The target is adenine phosphoribosyltransferase from Actinomycetes.

Target sequence: MTGWWRDAELLREVGPALGALYDVTPTVVIGPVSRGAMLGALTAAALGVGFVEVRKDCGPATDSDRWVLRTTGPDYRDRHVVFGFRRGLLKSSDRVLMVDDWADTGATALAARALVEDCGAHWIGAACVVDGLTDTRLRHDLPLRALLNIRQL

Starting nanobody, numbered sequentially along the chain: QVQLQESGGGLVQPGGSLRLSCAASGFTTLIAVDSWVRQAPGEGREWVSYILGISGRPYYARSVKGRFTIARDNVKNTLYLLMDSLKSDDTAVYYCARLEYDVEAGKPYLHWGQGTQVTVSS

All structures and outcomes here are computed predictions, untested by experiment.

What happens with L to P at position 30, where the binder's CDR1 leucine rests against target W4 and L10?

Result: The modelled interface deteriorates, and the start remains the running best. Proline keeps L10 but loses W4, and the binder shifts, perhaps because the ring has less reach and constrains the backbone.

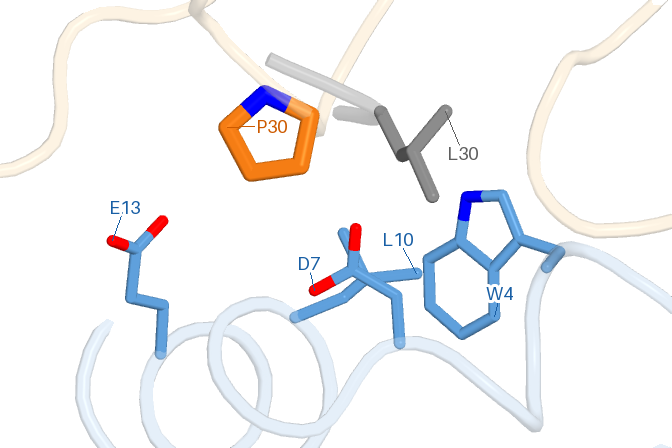
L to P at position 30 near target W4, D7, L10 and E13, with the old side chain gray, the new one orange and target residues blue. The close-ups each come from a single predicted structure, whose polar contacts are dashed; the description keeps to bonds found in a majority of the models.

How about I to L at position 54, a CDR2 residue touching target L10, L39 and V129?

Result: This is a far poorer predicted binder, with no reliable placement on the target. The side chains are isomers, so branching may matter in this hydrophobic spot.

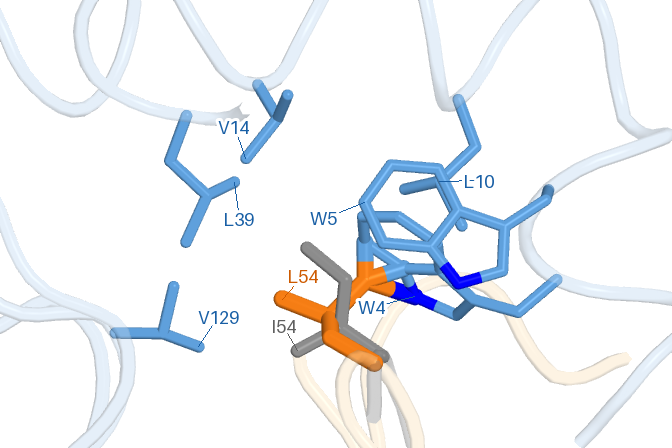
I to L at position 54, near target L10, L39 and V129.

What if L to P at position 30 and I to L at position 54 come together, altering the contacts with target W4, L10, L39 and V129?

Result: The modelled interface deteriorates sharply relative to the start. The binder's position is uncertain, and neither edit appears to compensate for the other.

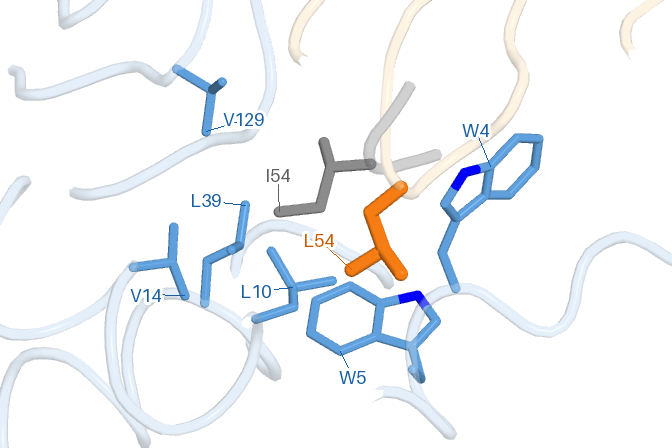
I to L at position 54, overlaid on the earlier pose near target L10, L39 and V129.

What does L to V at position 30 do where leucine meets target W4 and L10?

Result: The variant is a much poorer predicted binder and cannot be placed with confidence. Valine, like proline, reaches less far than leucine, suggesting that hydrophobicity without length is insufficient here.

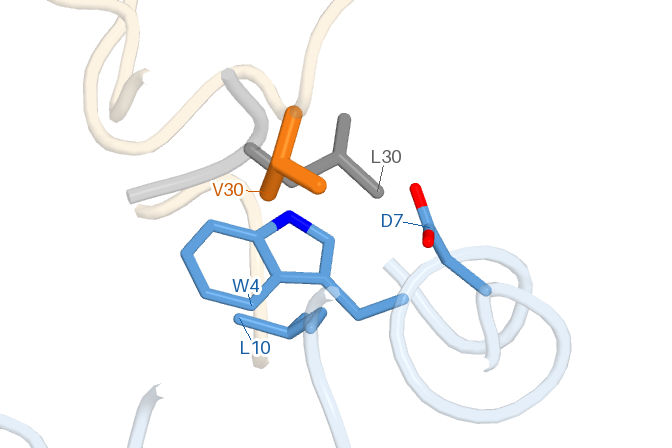
L to V at position 30, beside target W4, D7 and L10.

How does Y to V at position 59 fare, where the CDR2 tyrosine lies against target W102 and hydrogen-bonds to it?

Result: The modelled interface improves, and this becomes the running best. Valine touches W102 without the hydrogen bond. Elsewhere, binder L30 gains a backbone hydrogen bond to target W4, while binder I54 loses target V129. A smaller side chain may let the loops settle more favorably.

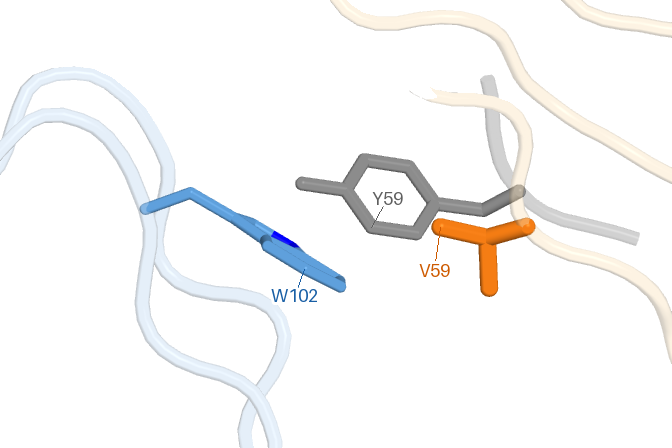
Y to V at position 59, beside target W102.

What follows from A to W at position 32 with Y to V at position 50? The alanine grazes target L148, while the tyrosine touches target I150 and hydrogen-bonds to W102.

Result: The pair makes a poorer predicted binder and is dropped. Tryptophan reaches target W4, E13, V14, A17 and L147, while valine keeps I150 but lacks the hydrogen bond. The binder shifts, and its L30 loses the backbone bond to target W4. The new packing may not repay these disruptions.

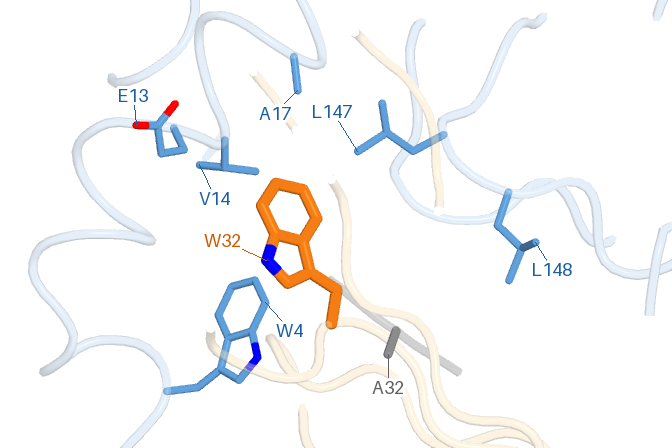
A to W at position 32, among target W4, E13, V14, A17 and L147.

What about S to N at position 35 with L to H at position 99? The serine contacts target L153, and the CDR3 leucine meets target L148 and Q152.

Result: The modelled interface is about as good as before, and the running best stands. Asparagine keeps L153 and histidine keeps L148, suggesting some tolerance for polar groups. Binder positions 99 and 108 lose target Q152, and binder E104 nears the similarly charged target E9.

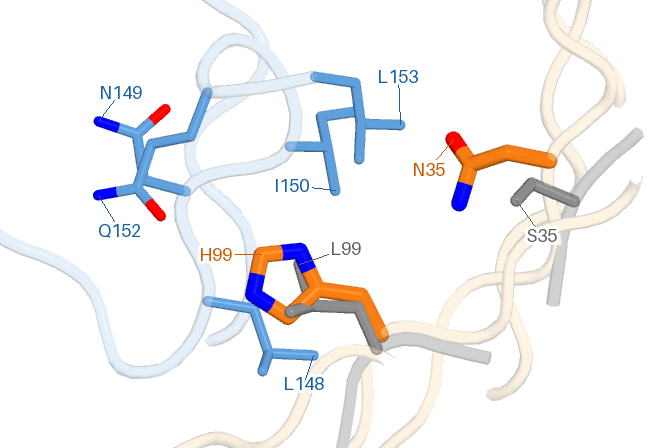
S to N at position 35 and L to H at position 99, near target L148, Q152 and L153.

Where does Y to R at position 50 with L to V at position 99 lead? The tyrosine engages target W102 and I150, the leucine target L148 and Q152.

Result: The modelled interface deteriorates severely, leaving no trustworthy pose. A charge beside hydrophobic residues or a shorter reach at 99 could be responsible.

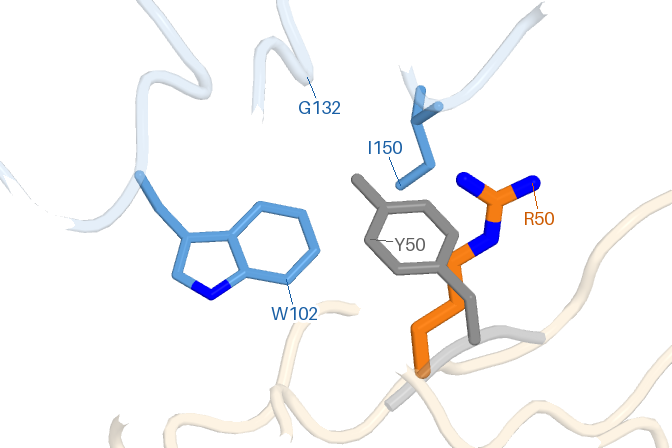
Y to R at position 50, near target W102, G132 and I150.

And A to L at position 32 with Y to N at position 50, replacing an alanine that skims target L148 and the tyrosine against target W102 and I150?

Result: This is a far poorer predicted binder, whose contacts cannot be read reliably. Added bulk at 32 and loss of the ring at 50 are both plausible causes.

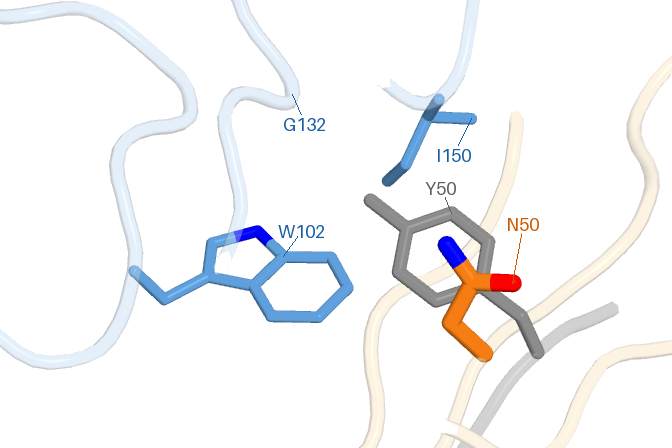
Y to N at position 50, near target W102, G132 and I150.

What comes of P to Y at position 108, where the CDR3 proline sits against target Q152?

Result: The modelled interface deteriorates greatly, and the docking becomes uncertain. Proline may hold the loop in shape, or tyrosine may lack room.

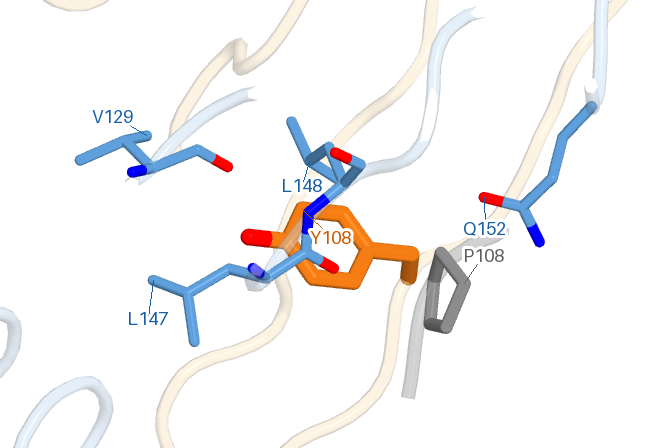
P to Y at position 108, overlaid on the earlier pose near target L147, L148 and Q152.

How does V to Y at position 103 turn out, where the CDR3 valine touches target E13?

Result: The variant is a better predicted binder and becomes the running best, retaining V59. Tyrosine spans target E9 and E13, probably because its long ring can lie along neighboring helical turns. Binder I31 also gains target W4, and binder Y101 gains target A17.

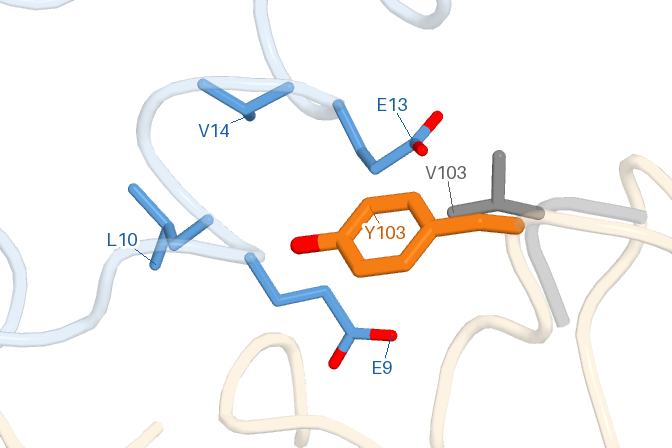
V to Y at position 103, beside target E9, L10, E13 and V14.

What of Y to H at position 103, which offers a different ring to target E9 and E13?

Result: The modelled interface deteriorates steeply, with no dependable placement, so tyrosine stays. Histidine is often neutral and need not attract glutamates; like valine, it may cover this helix less well, though that hardly explains so large a drop.

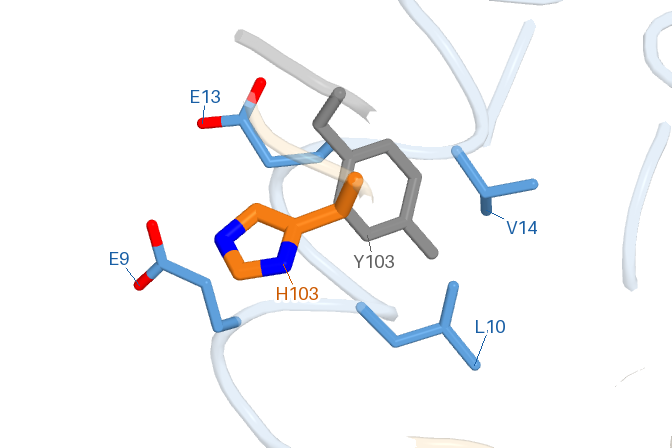
Y to H at position 103, beside target E9, L10, E13 and V14.

What happens with V to P at position 33 and E to I at position 100? The valine nestles against target V130 and I150, while the glutamate only brushes target L148.

Result: A much poorer predicted binder emerges, its pose unresolved. Proline removes a backbone hydrogen-bond donor and may distort CDR1, but the edits' effects cannot be separated.

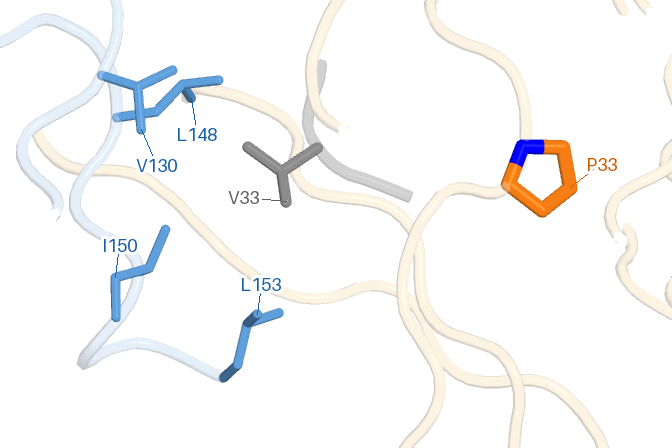
V to P at position 33, overlaid on the earlier pose near target V130 and I150.

How about Y to H at position 50 with Y to D at position 101? In the running best, the former touches target I150, and the latter covers target A17, L147 and L148.

Result: The modelled interface deteriorates drastically, and no convincing arrangement appears. Burying aspartate against a hydrophobic patch is probably costly, although histidine may contribute.

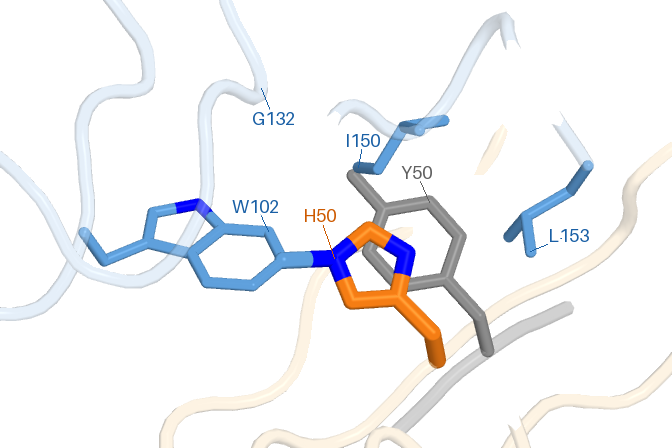
Y to H at position 50, near target W102, I150 and L153.

What do S to T at position 55 and P to F at position 108 bring? The serine lightly contacts target T2 and R35, and the proline now just skims target L147, L148 and Q152.

Result: This is a far poorer predicted binder, lacking a credible pose. That echoes the earlier aromatic replacement at 108, though threonine's part is unknown.

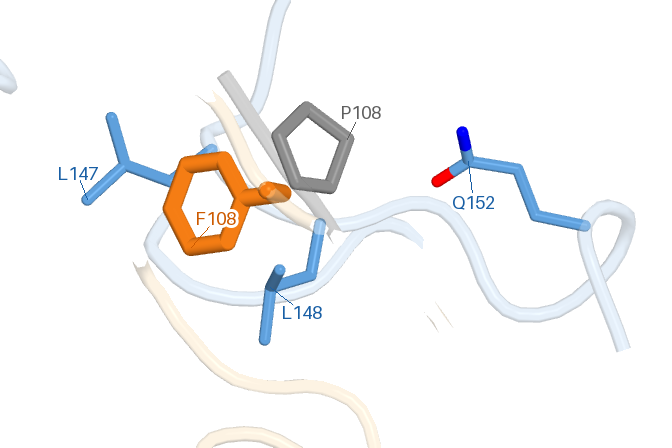
P to F at position 108, overlaid on the earlier pose near target L147, L148 and Q152.

What follows I to L at position 31 with G to L at position 53? The isoleucine meets target W4, L10, V129 and L148, while the glycine has no lasting contact with the target.

Result: The modelled interface improves, and both edits join the running best. Binder L31 keeps target L10 and V129 and trades W4 and L148 for V14 and L147. Position 53 still makes no consistent contact. Leucine may fit better at 31 or steady CDR2 at 53; neither edit can be credited alone.

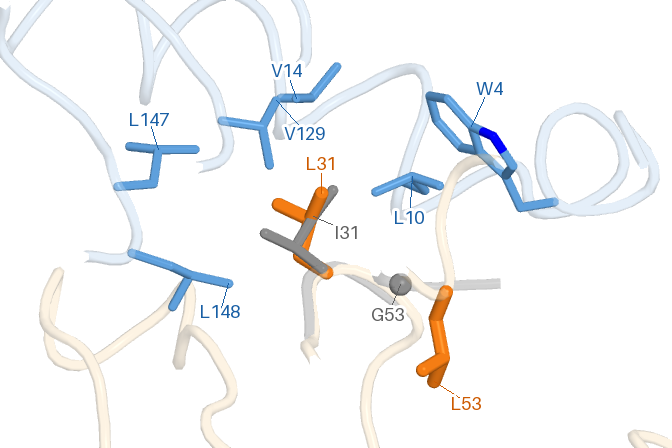
I to L at position 31 and G to L at position 53, with target L10, V14, V129 and L147.

What does L to N at position 99 do where leucine leans on target L148 and Q152?

Result: The variant is a poorer predicted binder and is set aside. Asparagine exchanges that packing for a hydrogen bond to the backbone of target N149. Binder W112 gains target L153, while binder W47 loses target I150. The bond probably cannot replace the L148 contact, which histidine retained.

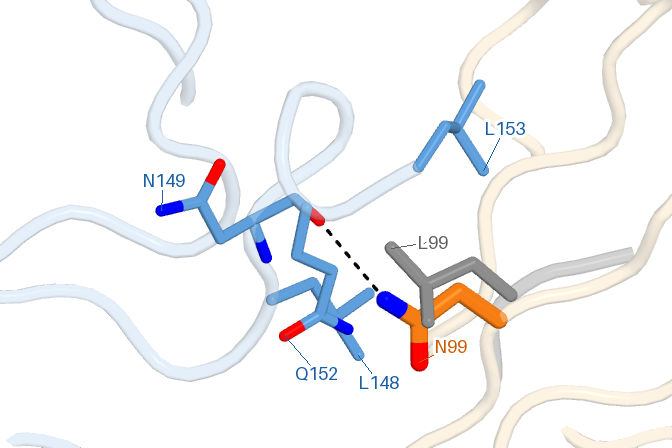
L to N at position 99, near target L148, N149 and Q152.

The overall best, a far better predicted binder than the start, carries I to L at position 31, G to L at position 53, Y to V at position 59 and V to Y at position 103.

Final sequence: QVQLQESGGGLVQPGGSLRLSCAASGFTTLLAVDSWVRQAPGEGREWVSYILLISGRPVYARSVKGRFTIARDNVKNTLYLLMDSLKSDDTAVYYCARLEYDYEAGKPYLHWGQGTQVTVSS

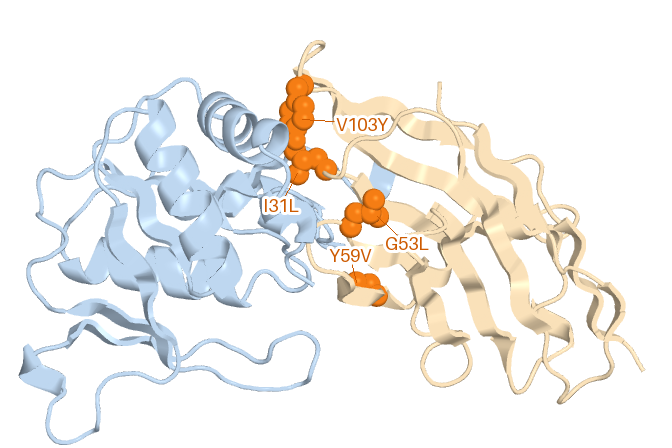
The final complex, with the target pale blue, the binder pale orange and side chains that differ from the start as orange spheres.

What does this target want? The predictions favor closely fitted hydrophobic side chains: binder L30, L31 and I54 against the patch around target W4, L10 and V129, and binder V33 and L52 around target V130. Beside target W102, they favor compact valine at binder position 59 and retain hydrogen-bonding tyrosine at 50, although 50 is never edited alone. In CDR3, they favor L99 and Y101 over target L148, and a long aromatic Y103 along target E9 and E13.

The predictions argue against shortening binder position 30, moving the branch at 54, and placing asparagine at 99, histidine at 103 or an aromatic ring at 108. Paired edits also cast doubt on bulk at 32, proline at 33 and charge at 50 or 101. Throughout, the predictions favor a good overall fit above any single added contact or hydrogen bond.